# Fitting a minibinder to a TusA family sulfurtransferase

A lone tryptophan sits in one of the helices of this site, with a cluster of methionines and a cysteine-proline loop nearby. The target is a TusA family sulfurtransferase from the FCB group, and the binder is an 89-residue helical miniprotein.

Target sequence: MEIKMTLDCKGLSCPMPMMKVAKAMKELNVGEVLEMFGTDPGTKTDLPNWCEKTGNQLIECTDLEGGITKMLIQKA

Starting binder: GSEEAREALEEIERLVEEDTVESLALILLILYRLHEGEETNNEEYAYYYRKFKKSPVFKRFVRKLRKAMAKGELTEEEFEAIMEKLRNQ

Structure prediction before any mutation:
């Protein structure tokens, strides 16, 4: 899987990570993947909900060391 | 903090002018998080949530919701649920 863009949202609190994700997704074409790293637990609820409403696909949500979560979102 | 809450309201002001389902979904998410300020004693989030509801932007948001419903992007049930939350808050 090729990642088109990576966002660093570590240290940001909701709703800031989702604001950055939504802005970045405007730069992607259908099928391209956005990678995001974050530390805000609320984003783990926000991102799936936003994807469901918009048709974009949450491909991966992986907890890493240090309280960091990696999320992959595919543009629909 | 207070910088994040202010930036969130400013983003809503920009998003209400967009004609996309993505912008609507983001506004709803932002509003949900600002509203949580009342339940979590985050006075900054609660302040900006109330400020939004009293602002001219609120009317533009309701118009955006009605347009989305007319285009089939929002069901009547979804619209009523959103308005109920806003009225009860």
């Amino acid at each position: 899987m090729e990642i088109k863009m990576t966002l660093d949202c570590k240290g940001l609190s909701c709703p800031m990570p989702m604001m950055k994700v939504a802005k970045a997704m405007k730069e992607l074409n259908v099928g391209e993947v956005l990678e995001m790293f974050g530390t805000d637990p609320g984003t783990k609820t926000d991102l799936p909900n936003w994807c469901e409403k918009t048709g974009n696909q949450l491909i991966e949500c992986t907890d890493l060391e240090g309280g960091i979560t990696k999320m992959l979102i595919q543009k629909a | 903090g207070s910088e994040e809450a202010r930036e969130a309201l400013e983003e809503i002001e920009r998003l209400v002018e967009e004609d996309t389902v993505e912008s609507l979904a983001l506004i709803l998410l932002i509003l949900y998080r600002l509203h949580e300020g009342e339940e979590t004693n985050n006075e900054e989030y609660a302040y900006y949530y109330r400020k939004f509801k009293k602002s001219p932007v609120f009317k533009r948001f309701v118009r955006k919701l009605r347009k989305a419903m007319a285009k089939g992007e929002l069901t009547e049930e979804e619209f009523e649920a959103i308005m109920e939350k806003l009225r009860n808050q």

Structures and binding effects alike are computed, and nothing here is measured. Substitutions always refer to the binder, and each variant is built on the baseline, meaning the best design so far.

## The contact face of helices 1 and 2

If E4P, E11Y, E18Q and I30R are introduced together, predicted binding weakens sharply. The variant has no dependable bound structure. In the baseline, E4 and E11 touch target M16 and M19, E18 forms a salt bridge with target K26, and I30 rests against target P15 and M19. Arginine in that greasy spot looks costly, though a helical proline or the missing salt bridge could also be responsible.

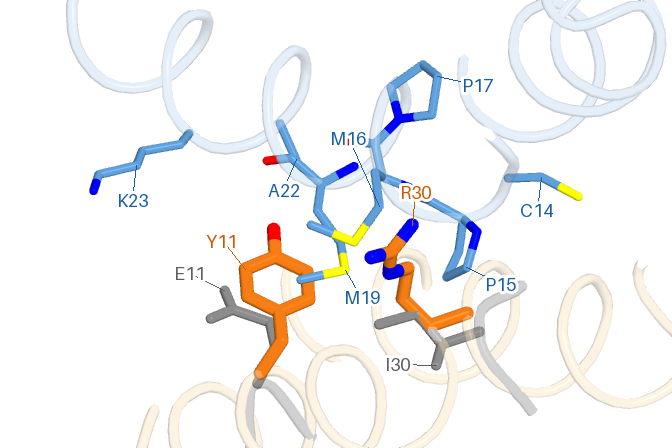
I30R and E11Y overlaid on the baseline pose near target P15, M16 and M19, with old side chains gray, new ones orange and target residues blue. Only one of the repeated predictions is pictured each time, with dashes for its possible hydrogen bonds; only those that persist from model to model count as bonds in the text.

Predicted affinity for E7Q, E18L, L29I and R33D together: badly compromised. No reliable pose emerges. Baseline R33 touches target C14 and P15, hydrogen bonds to the target G42 backbone and pairs with target D46. Aspartate would face that acid with a like charge, which makes it my main suspect. However, the other substitutions also alter contacts, with target M16, K26, M18 and D46.

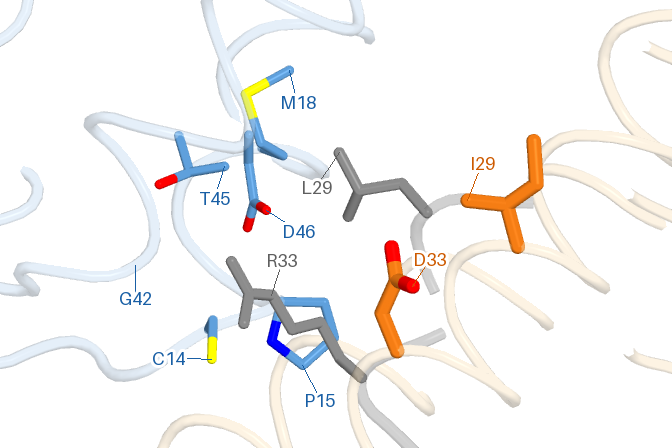
R33D and L29I overlaid on the baseline pose, with target C14, P15, M18, G42 and D46.

The way I see it, the combination of E7A, E22D, L26F and I30L is a large predicted loss. The model cannot place it with confidence. Originally, E7 meets target M16, E22 lies against target W50 and T54, and L26 and I30 cover target P15, M18 and M19. Shorter side chains may fall short while reshaped hydrophobes fit poorly, but these effects cannot be separated.

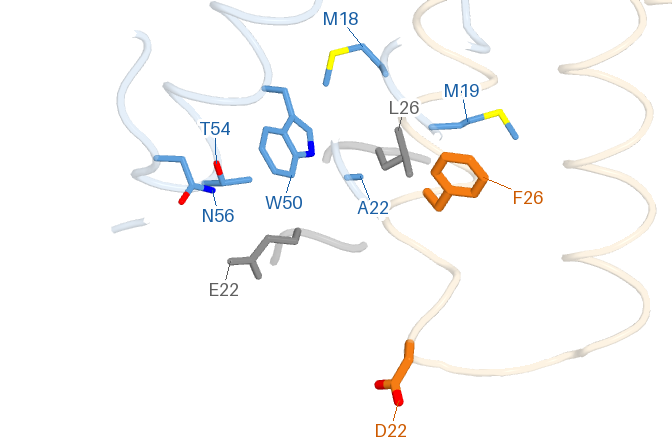
L26F and E22D overlaid on the baseline pose, with target M18, M19, W50 and T54.

The variant carrying E7R, L26E, K53R and R87I is expected to bind far less tightly than the baseline. Its placement is uncertain too. Binder K53 and R87 have no consistent target contact to begin with, whereas E7R reverses a charge beside target M16 and L26E puts one against target M18 and M19.

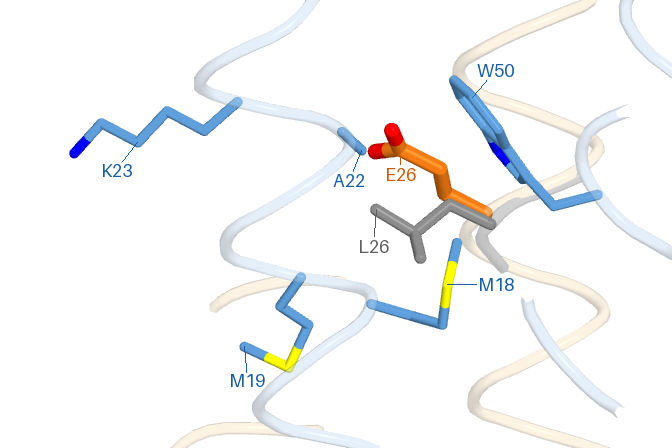
L26E from the combined variant, overlaid on the baseline pose near target M18, M19 and A22.

If L26E is introduced alone, modelled binding again weakens greatly. This substitution is enough to leave the pose unresolved. Leucine suits the flexible, nonpolar side chains of target M18 and M19, and a carboxylate there probably gives up water without finding a partner.

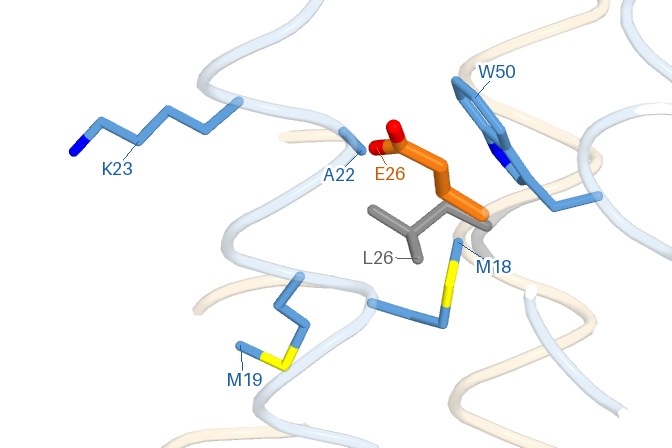
L26E alone, overlaid on the baseline pose near target M18, M19 and A22.

## Beside target M18 and M16

Predicted affinity for L29I alone: greatly improved. Isoleucine keeps the leucine's contacts with target M18 and D46 and adds target W50, while binder E22 gains a backbone hydrogen bond to that tryptophan. I infer that branching closer to the backbone fits this recess better. The earlier variant containing L29I was presumably sunk by its other substitutions. L29I joins the baseline.

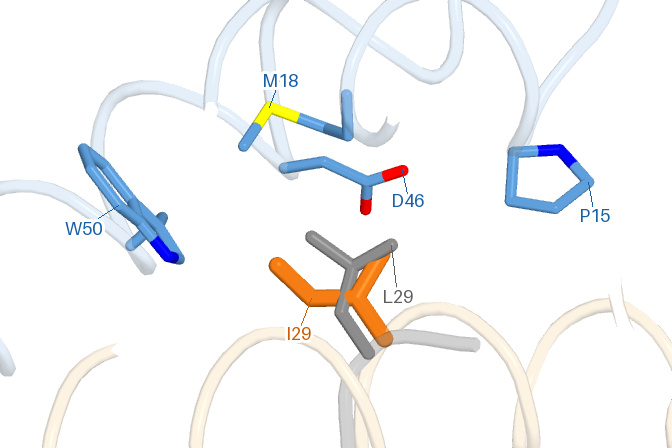
L29I with target P15, M18, D46 and W50.

By my reading, E4D is a large predicted gain. Both acids touch target M16, so the contacts offer no explanation. Aspartate keeps the charge on a shorter side chain, which might sit better at the start of helix 1. E4D is carried forward.

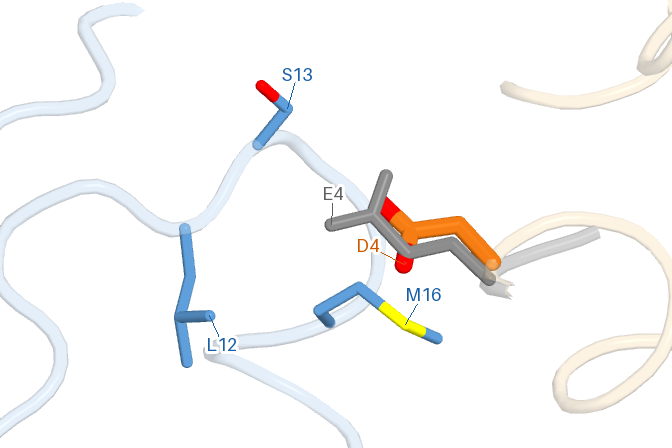
E4D with target L12, S13 and M16.

## The scaffold and the surrounding contacts

The V57L variant is expected to bind much less tightly than the baseline. V57, in helix 4, makes no lasting contact with the target, yet leucine leaves the complex without a trustworthy pose. Disturbed packing within the binder is a possible cause.

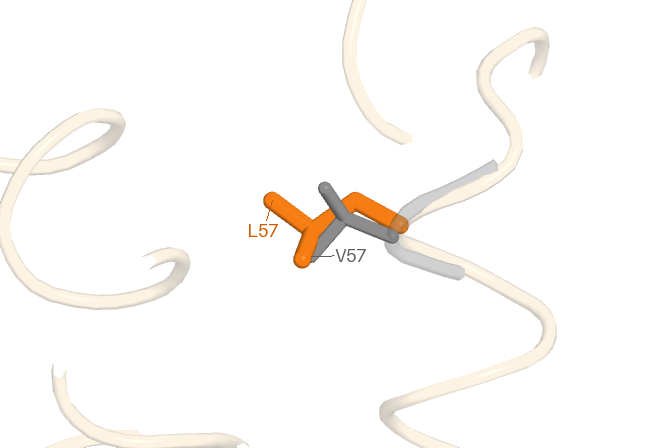
V57L overlaid on the baseline pose, with no target residue close enough to draw.

If A8R, E22L, L26W and Y45W go in together, predicted binding drops steeply. No convincing arrangement is found. In the baseline, A8 grazes target P15 and M19, L26 nestles against target M18, M19 and A22, and E22 and Y45 hydrogen bond to target W50 and C14, respectively. The added bulk could crowd the interface, and those bonds may suffer, but no single cause is isolated.

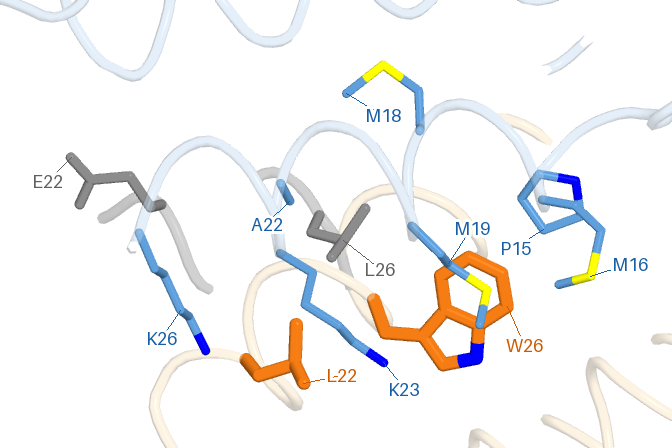
E22L and L26W overlaid on the baseline pose, with target M18, M19, A22 and K26 among the residues drawn.

Computed affinity for G1P: severely compromised. Neither glycine nor proline holds a contact with the target from this terminal position, so the interface does not account for the drop.

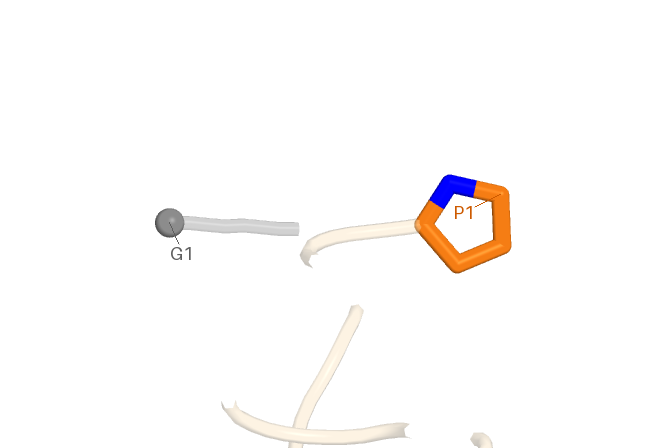
G1P with the old binder overlaid on the new pose and no target residue close enough to draw.

As I see it, G1P combined with V21I, H35K and F58L is a predicted gain. Position 21 only brushes target K53 and T54, before and after, and the other positions stay out of steady contact. The benefit may come through the binder's own fold. G1P fares badly alone, so its effect appears to depend on context, and no individual substitution earns the credit. All four enter the baseline.

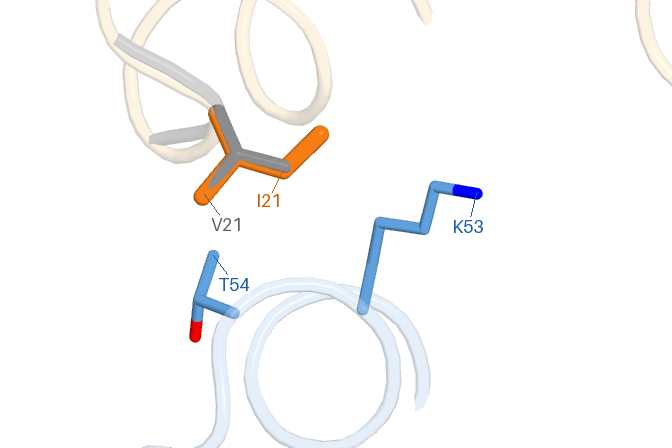
V21I with target K53 and T54.

The variant with E11M, E22D, I29L and Y45H should, by prediction, bind far less tightly than the baseline. Its binding mode is unclear. It undoes the isoleucine that reached target W50, shortens E22 beside the same ring, and alters the side chains meeting target M19, C14 and P15. The reversal at 29 plausibly contributes.

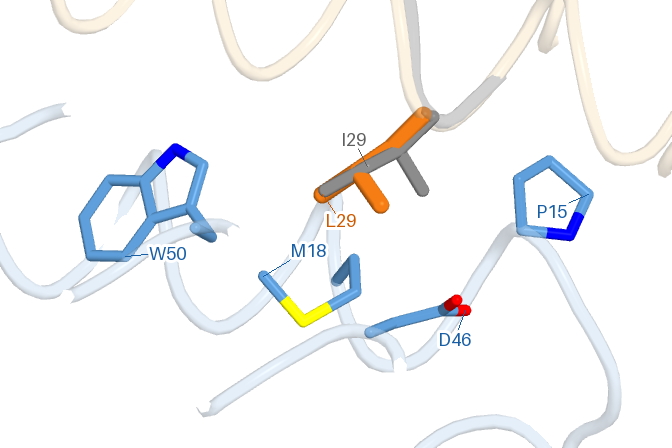
I29L with target P15, M18, D46 and W50.

If E7K is introduced, binding is predicted to weaken greatly. E7 lies against target M16, and with lysine the model finds no dependable pose. Both side chains offer a nonpolar stretch to methionine, so I suspect the reversed charge, perhaps acting within the binder. Every variant that replaces E7 loses, though only this one tests it alone.

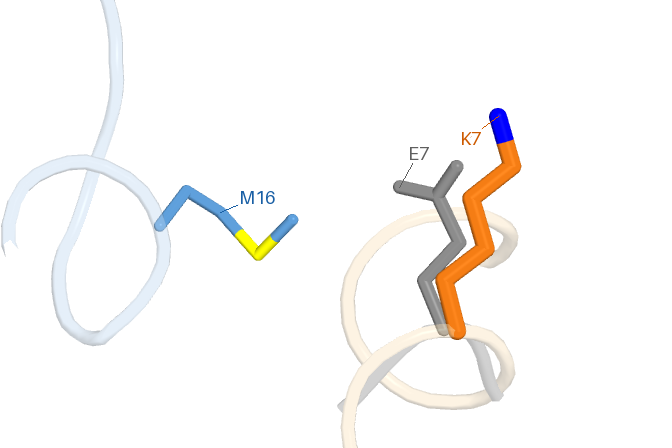
E7K overlaid on the baseline pose beside target M16.

## Around target W50 and the C14 loop

Predicted affinity for E22L: strongly compromised. Leucine still touches target T54, but both the packing against target W50 and the backbone hydrogen bond to it disappear. A hydrophobe sounds attractive beside tryptophan, yet glutamate's reach and polar tip seem to suit this edge better. The losing combinations containing the shorter E22D are consistent with that.

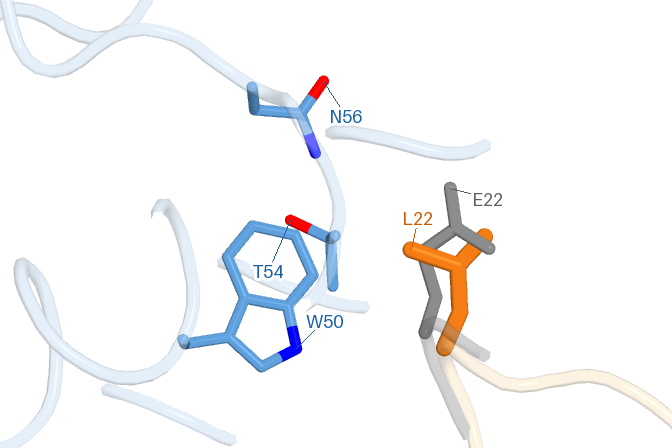
E22L with target W50, T54 and N56.

I read E7S, E11Y, I29F and L74I together as a heavy predicted loss. The pose is again unreliable. Phenylalanine may be too large for the space I29 fills among target M18, D46 and W50. The baseline's contacts from E7 and E11 to target M16 and M19 are also at stake, while L74 has no steady contact.

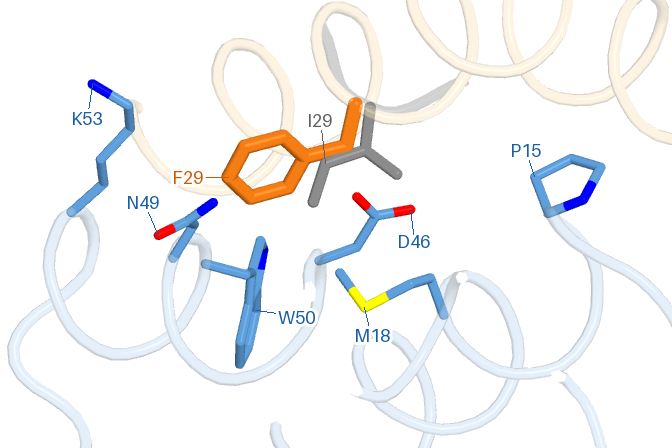
I29F with target M18, D46, W50 and K53.

The I21L variant is expected to bind about as well as the baseline. Isoleucine skims target K53 and T54, whereas leucine settles against K53 alone. This peripheral position seems to accept either shape, and the baseline keeps I21.

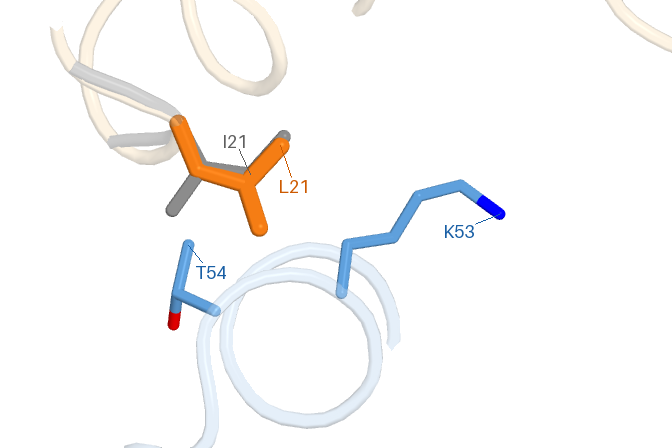
I21L with target K53 and T54.

If Y45L is introduced, predicted binding falls sharply. Tyrosine, from helix 3, hydrogen bonds to the target C14 backbone and leans on target P15. Leucine holds neither contact, and binder L26 also loses touch with target A22. The long ring with its hydroxyl probably anchors this end, which would fit the losing combinations containing Y45W and Y45H.

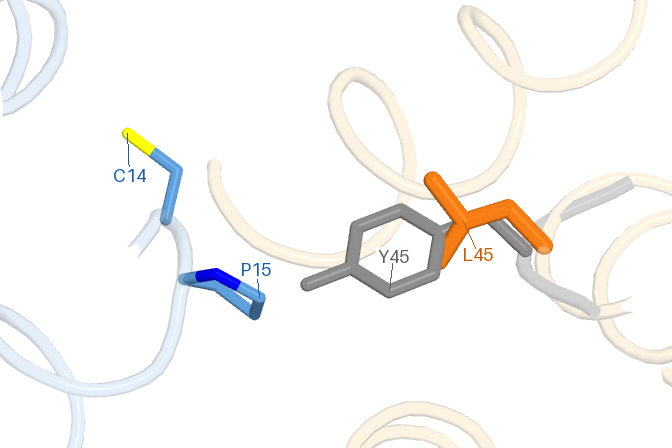
Y45L with target C14 and P15.

## What this target wants

The best design carries G1P, E4D, V21I, L29I, H35K and F58L. It has a confidently modelled interface and is predicted to bind far better than the start.

Final binder: PSEDAREALEEIERLVEEDTIESLALILIILYRLKEGEETNNEEYAYYYRKFKKSPVLKRFVRKLRKAMAKGELTEEEFEAIMEKLRNQ

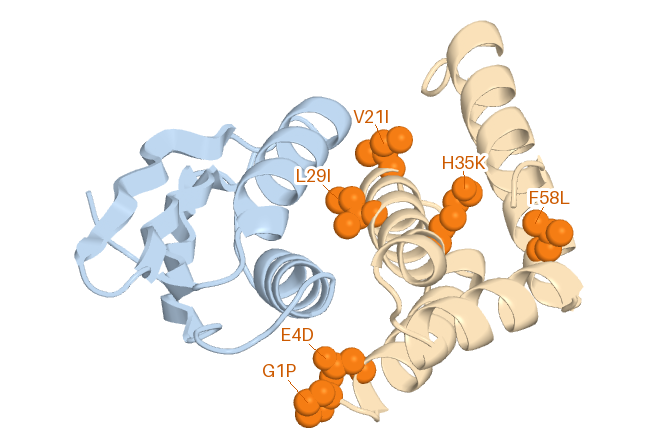
The final complex, with the target pale blue, the binder pale orange and side chains that differ from the start as orange spheres.

The predictions favor an aliphatic center on helix 2: leucine at 26 against target M18, M19 and A22, and isoleucine at 29 against target M18, D46 and W50. Around it they favor glutamate at 22 beside target W50, tyrosine at 45 for the target's C14 backbone and P15, and aspartate at 4 and glutamate at 7 beside target M16.

The best design also retains I30 over target P15 and M19, E11 against target M19, and the salt bridges from R33 to target D46 and E18 to target K26. These positions change only in losing combinations, so their individual importance is less certain.

The predictions argue against an acid at 26, lysine at 7 and leucine at 22 or 45, and more tentatively against aromatics at 26 or 29. Position 21 has some freedom, but distance from the target is no guarantee of safety, since even V57L brings a large predicted loss.